Student: The target is a Cyanovirin-N domain-containing protein from Teratosphaeriaceae.

Target sequence: MHFTTPTLLLALAATLNASAIPSFTTILPPSALLAADYPNAVHCGQKNPAVNMAIDNFCNRENGHGQLANNLTIGTPWARNGVTHDGFRVSITGPNCPGNSRWVPAEYCNAQFHYLCAVRGGPMGAGEMEFGASGCQEWKIERL

Starting binder: QMTEEEKEKARKYYYWMKKQLKRQYKKLKNNKEKFKEFLKHMLAGIPPEAFEKMLSLRREYEALLRKVR

Backbone model:
């Protein structure tokens, strides 16, 4: 009995091209994401409510006095460790961000994560993308 | 017909929407136009074949939209 290795399968595998995969080089302006936040929040929630809960808990935290915090600062334990809900974690890192690119107002936090989940993320809303000066902020929605 | 997994996903989405309603009402009580915009988008997100609690939430949003004017 003779077995022959099909060379044609190797050639077909070599012709697969990753250049058609969407990239993170296209960045929408943050103000456009604010205007689209409510529909993106709805689409993210329809895609995966667990991600929407993680975003909500991360971006709309309360301070020690029951008041919503106005922003978060990249480089703090809160931003780096993130918030987990039902096996999904949201976080923002950016060790090389200059000072003004470390501050994220709560409405941008919500809008940019909802966009990532709804538009750029996979079927469960997981994904990552860059924001901030020169893309220095790394925003992540991770399945754990 | 919904699977148990789809029912659980609908319950989680319902919980999230209830939480958003409470928070946005507090946050936007002095910005009626933005609160109306929030309500309109949330209503559009509730599918007609939704779980009974989701339909009740849709009616609650519709009532709030009329009240905010």
């Amino acid at each position: 009995m003779h077995f022959t290795t099909p060379t044609l399968l190797l050639a077909l595998a070599a012709t697969l091209n990753a250049s058609a995969i969407p990239s993170f080089t296209t960045i929408l302006p943050p103000s456009a994401l604010l205007a689209a936040d409510y529909p993106n929040a709805v689409h993210c929630g329809q895609k995966n409510p667990a991600v929407n809960m993680a975003i909500d808990n991360f971006c709309n935290r309360e301070n020690g006095h029951g008041q919503l915090a106005n922003n978060l600062t990249i480089g703090t334990p809160w931003a780096r460790n993130g918030v987990t809900h039902d096996g999904f974690r949201v976080s923002i890192t950016g060790p090389n961000c200059p000072g003004n690119s470390r501050w994220v107002p709560a409405e941008y936090c919500n809008a940019q994560f909802h966009y990532l989940c709804a538009v750029r993320g996979g079927p469960m809303g997981a994904g990552e993308m860059e924001f901030g000066a020169s893309g220095c902020q790394e925003w992540k929605i991770e399945r754990l | 017909q919904m699977t148990e997994e789809e029912k659980e996903k609908a319950r989680k989405y319902y919980y999230w929407m209830k939480k958003q309603l409470k928070r946005q009402y507090k946050k936007l009580k002095n910005n009626k136009e933005k609160f109306k915009e929030f309500l309109k988008h949330m209503l559009a997100g509730i599918p007609p074949e939704a779980f009974e609690k989701m339909l009740s939430l849709r009616r609650e949003y519709e009532a709030l939209l009329r009240k905010v004017r």

All structures and effects here are computed predictions, judged at the interface, rather than measurements.

What do the binder swaps K9L and M42I do?

Tutor: The predicted effect is strongly negative. K9, on binder helix 1, hydrogen-bonds to the backbone of target Q46 and K47, while M42, on helix 2, rests against target V42. Leucine's side chain cannot make those bonds, but the variant has no reliable pose, and neither swap can be singled out.

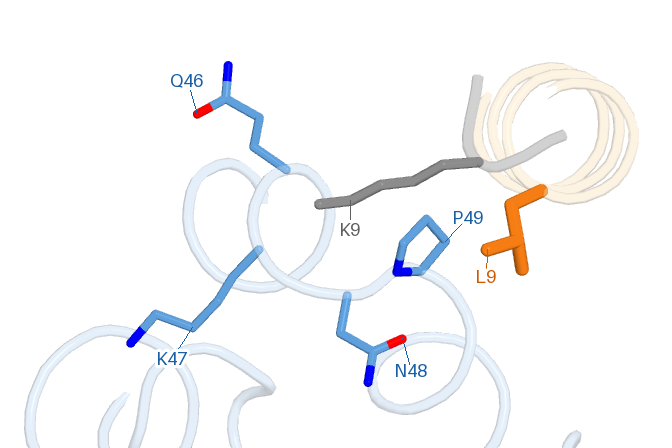
K9L is overlaid on the earlier pose near target Q46, K47 and P49, with the old side chain gray, the new one orange and target residues blue. In every panel, a dashed line is a polar contact in that particular model; the text counts only contacts that most of the models share.

Student: What about F38W with G45V?

Tutor: They come out far behind the start in the prediction. On helix 2, F38 touches target Y38, and the backbone of G45 hydrogen-bonds to target Q46. Both swaps add bulk, so crowding may explain why no convincing complex emerges.

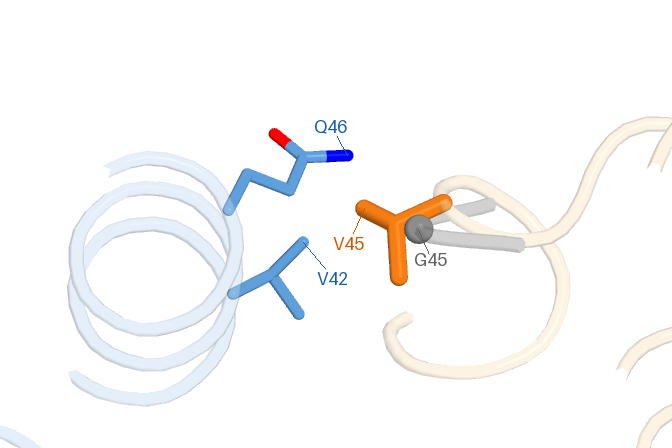
G45V is superimposed on the earlier pose beside target V42 and Q46.

Student: And W16Y with L28M, on helix 1?

Tutor: That variant is far inferior by the score, and its placement is uncertain. W16 lies against target A41, N52 and M53, whereas L28 only grazes target Y38. Losing the broad tryptophan ring seems the likelier cause.

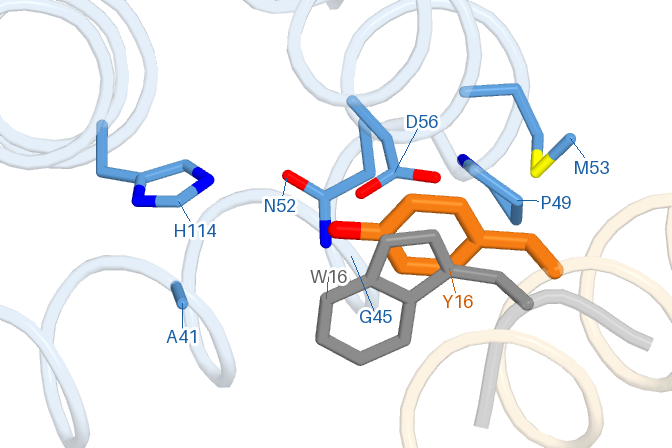
W16Y is overlaid on the earlier pose among target A41, N52 and M53.

Student: What does K12L do?

Tutor: Its predicted effect is strongly positive, making this the current lead. K12, on helix 1, touches target P49 and forms a salt bridge with target D86. Leucine gives up the bridge and nestles against target P49, A50 and M53. Covering this nonpolar patch apparently outweighs that loss, plus the loss of K9's bond to target Q46 and M42's contact with target V42.

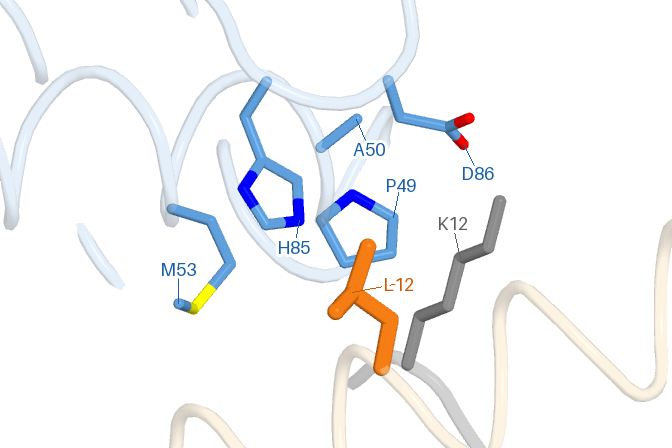
K12L is shown with target P49, A50, M53 and D86.

Student: How does F51S fare?

Tutor: It comes out level in the prediction and isn't kept. Neither side chain at this binder loop position makes lasting contact with the target.

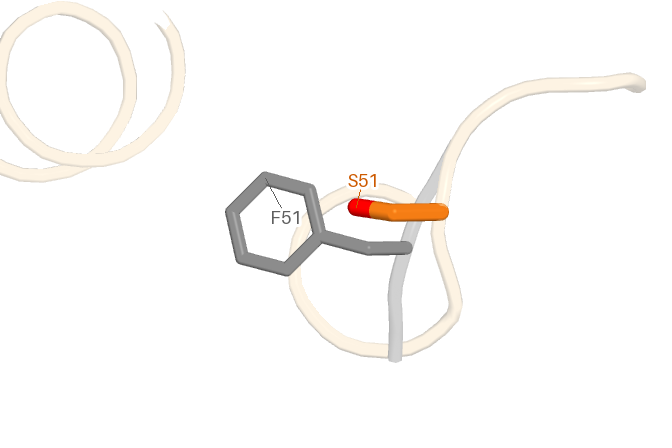
F51S is shown with no target residue close enough to draw.

Student: What about W16F?

Tutor: It falls far behind the current lead in the prediction. Phenylalanine still meets target A41, N52 and M53, and adds D56. On helix 2, M42 regains target V42, but K34 and E37 lose target Y38, and G45 loses its bond to target Q46. The larger ring may be what seats both helices together.

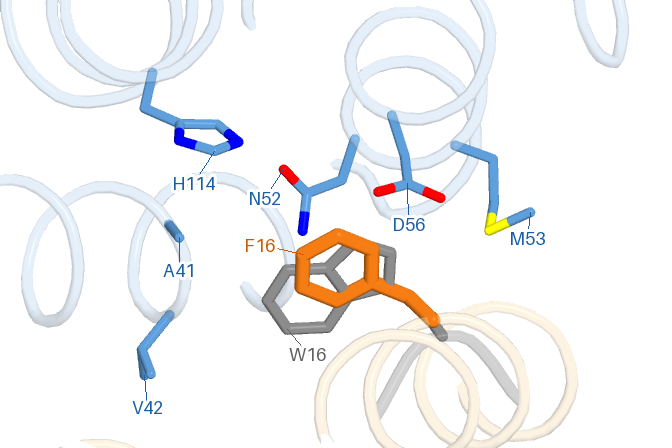
W16F appears among target A41, N52, M53 and D56.

Student: Suppose W16F comes with Q20R, Q24Y and E37F?

Tutor: The predicted effect is heavily negative, with no dependable pose. In the current lead, Q20 hydrogen-bonds to target D56, while E37 leans on target Y38 and Q24 brushes it. W16F is already costly alone, and these additions don't rescue it.

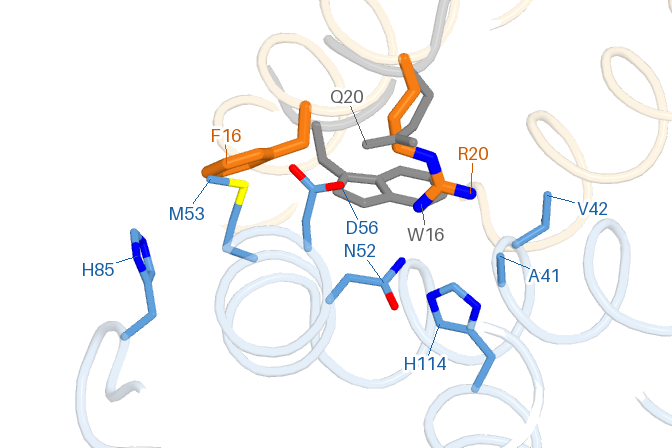
W16F and Q20R are overlaid on the earlier pose near target N52, M53 and D56.

Student: And K9L by itself?

Tutor: It is inferior by the score. Lysine and leucine both sit against target P49, so the contacts don't explain the drop.

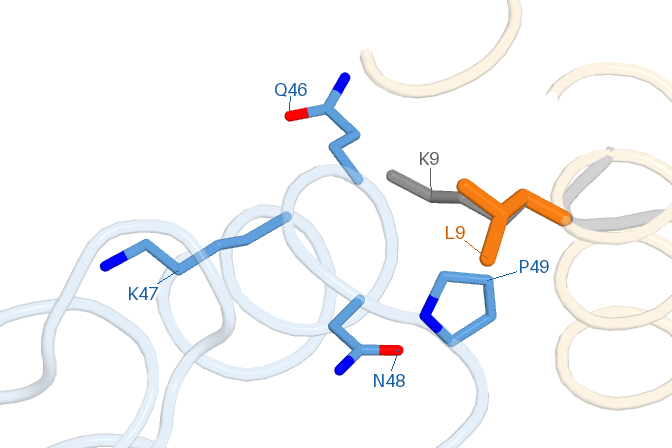
K9L is shown beside target Q46, K47, N48 and P49.

Student: What happens with K19M and F38W?

Tutor: The pair comes out far behind in the prediction, without a trustworthy pose. K19, on helix 1, forms a salt bridge with target D56 and a hydrogen bond with N57, which uncharged methionine is ill suited to replace. However, F38W enlarges the ring beside target Y38 and could also be responsible.

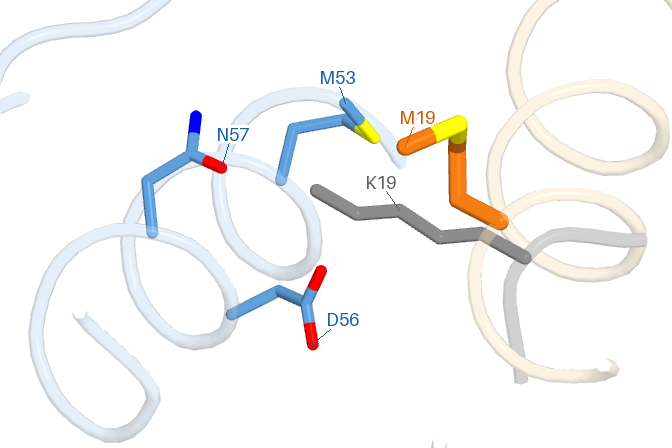
K19M appears with target M53, D56 and N57.

Student: How about L12P with Q20R?

Tutor: By the score it is far inferior, and the binder has no clear placement. Proline removes the leucine covering target P49, A50 and M53 and may distort helix 1. Arginine might also be too long to replace Q20's bond to target D56.

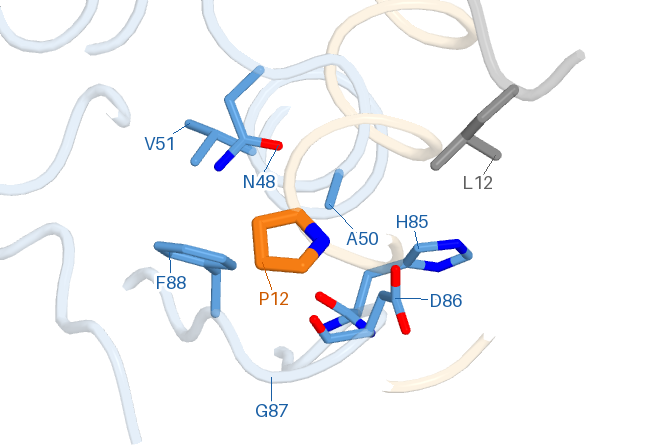
L12P is superimposed on the earlier pose near target A50, H85 and D86.

Student: What do K19I, Q20L, R23E and K34A do together?

Tutor: Their predicted effect is strongly negative, leaving the pose unresolved. K19, Q20 and R23, all on helix 1, engage target D56, and K34 touches target Y38. The variant removes both salt bridges and the hydrogen bond to D56, and brings in a negative charge that probably repels it.

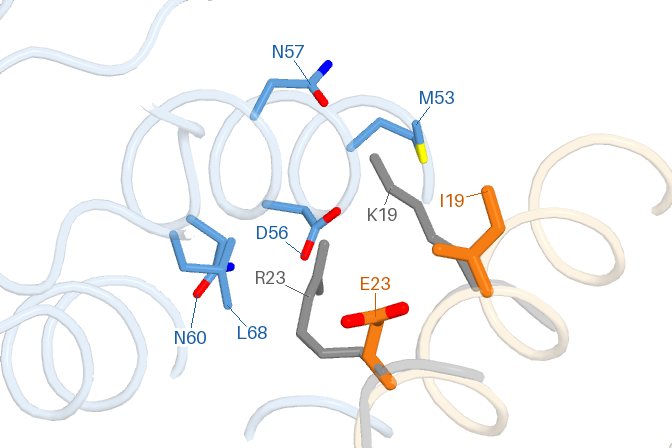
R23E and K19I are overlaid on the earlier pose by target D56, N57 and N60.

Student: And Q24E with E49N?

Tutor: This variant comes out ahead in the prediction, so both swaps join L12 in the current lead. Where Q24 only skims target Y38 from helix 1, glutamate hydrogen-bonds to it, and a carboxylate is a good partner for a tyrosine hydroxyl. Binder loop position 49 has no stable contact either way, so Q24E is the likelier contributor, though it isn't isolated.

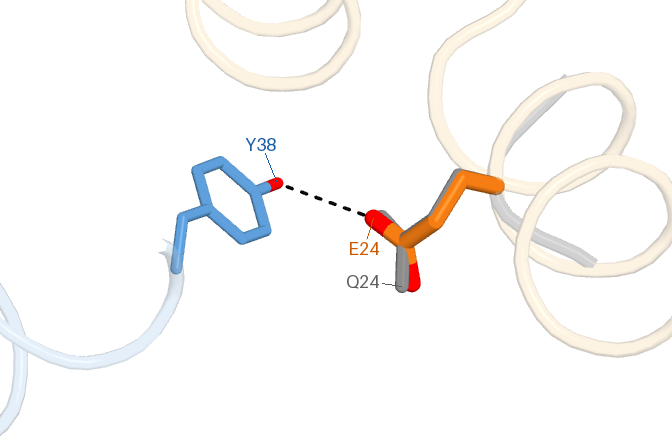
Q24E is shown beside target Y38.

Student: What about R23A with E24D?

Tutor: It is far inferior by the score and yields no reliable complex. Alanine cannot keep R23's salt bridge to target D56 and is unlikely to reach target N60. Aspartate keeps E24's charge but may fall short of target Y38. Either change could matter.

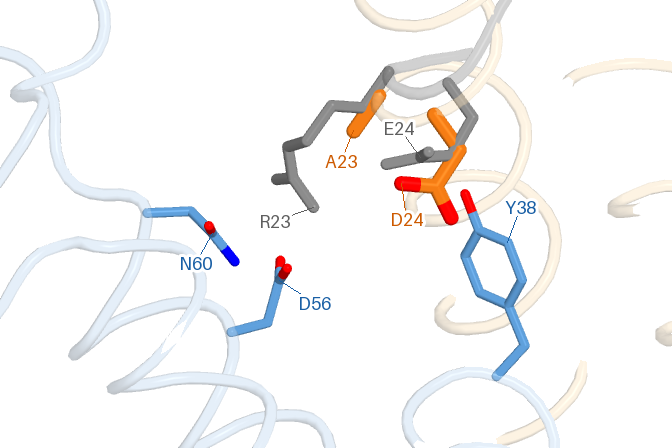
E24D and R23A are overlaid on the earlier pose with target Y38, D56 and N60.

Student: How do Y15L, I46V, P47L and L64I fare?

Tutor: They come out behind in the prediction. Y15, on helix 1, rests on target M53; leucine loses that contact, and L12 lets go of M53 too. In the binder's loop, L47 newly grazes target Q46, while position 46 stays uninvolved, as does 64 on helix 3. The cost can't be assigned to one swap.

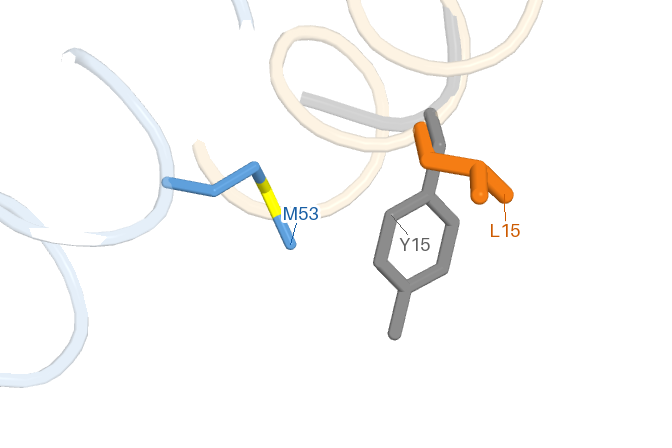
Y15L is shown with target M53.

Student: What if Y15L comes with A10S, E33A and Y61L?

Tutor: The predicted effect is neutral, and the current lead stays. Binder positions 10, 33 and 61 have no persistent target contact before or after. Positions 12 and 15 again lose target M53, so that loss alone probably doesn't explain the previous variant's drop.

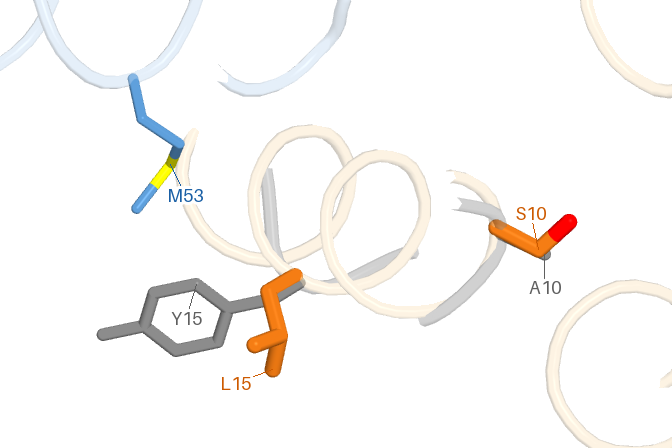
Y15L and A10S appear with target M53.

Student: And Y13F, Y15K, Y25P and F51D?

Tutor: They roughly tie with the current lead by the score and aren't adopted. On helix 1, F13 keeps tyrosine's contacts with target G45, Q46 and P49, suggesting the hydroxyl is dispensable, and K15 still touches target M53. Binder positions 25 and 51 stay off the interface. L12 loses target M53 and E24 loses its bond to target Y38, so neither contact looks essential here.

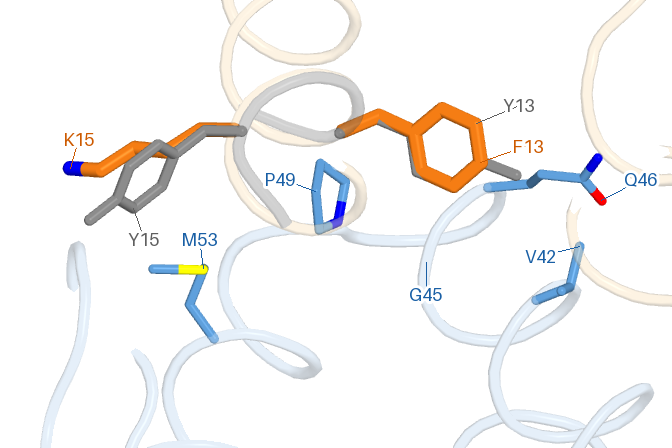
Y13F and Y15K are shown with target G45, Q46, P49 and M53.

Student: What about E8K, M17I, K32P and Y61L?

Tutor: The variant is superior by the score, and all four swaps enter the current lead. E8, on helix 1, sits near the similarly negative target D86, so lysine may relieve repulsion. None of the new residues holds a target contact, although M42 regains target V42. The credit belongs to the group.

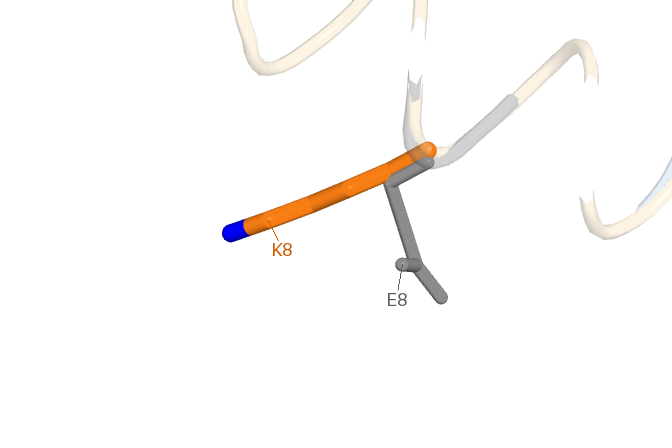
E8K is shown with no target residue near enough to draw.

Student: What does M42I do alone?

Tutor: The prediction is essentially unchanged, so methionine stays. It lies against target V42, which the shorter, branched isoleucine hardly reaches. Close contact there seems to count for little.

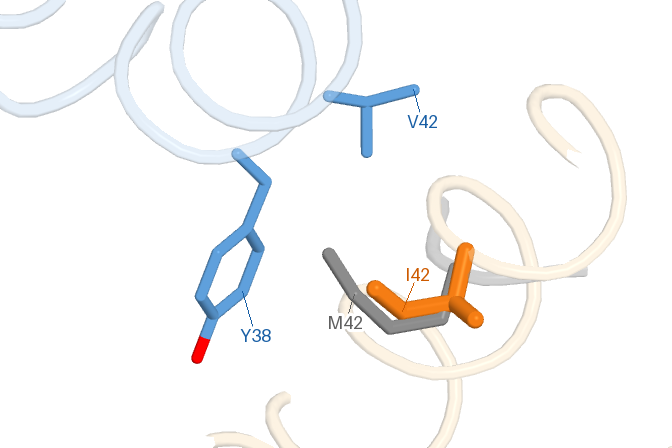
M42I appears beside target Y38 and V42.

Student: Which design is best overall?

Tutor: The current lead, carrying E8K, K12L, M17I, Q24E, K32P, E49N and Y61L. It comes out far ahead of the start, with a confidently predicted interface.

Its sequence: QMTEEEKKKARLYYYWIKKQLKREYKKLKNNPEKFKEFLKHMLAGIPPNAFEKMLSLRRELEALLRKVR

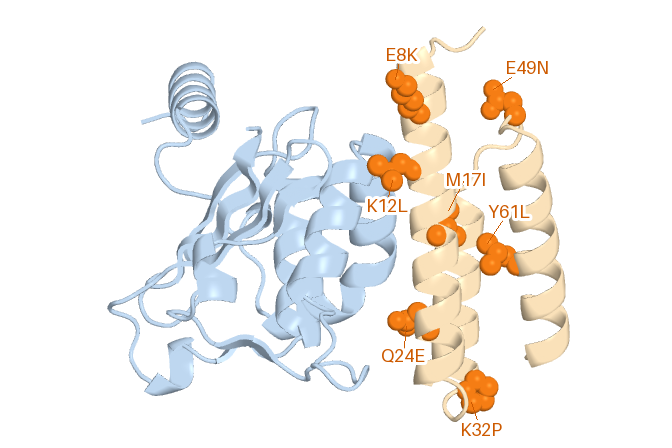
The whole final complex shows the target in pale blue and the binder in pale orange, with side chains that differ from the start as orange spheres.

Student: So what does this target want from a binder?

Tutor: The predictions favor a helix 1 that pairs nonpolar packing with polar partners. The clearest evidence, from single swaps, supports leucine at 12 against target P49, A50 and M53, tryptophan at 16 against target A41, N52 and M53, and lysine over leucine at 9.

Combined swaps suggest keeping positive K19 and R23 and polar Q20 around target D56, and perhaps glutamate at 24 for target Y38. Either tyrosine or phenylalanine appears to serve at 13, and 15 tolerates variety. On helix 2, the favored design sets K34, E37, F38 and H41 against target Y38, with the small G45 beside target Q46.

The predictions argue against a smaller ring at 16 and, less certainly, against proline at 12, extra bulk at 38 or 45, and negative charge facing target D56 or D86.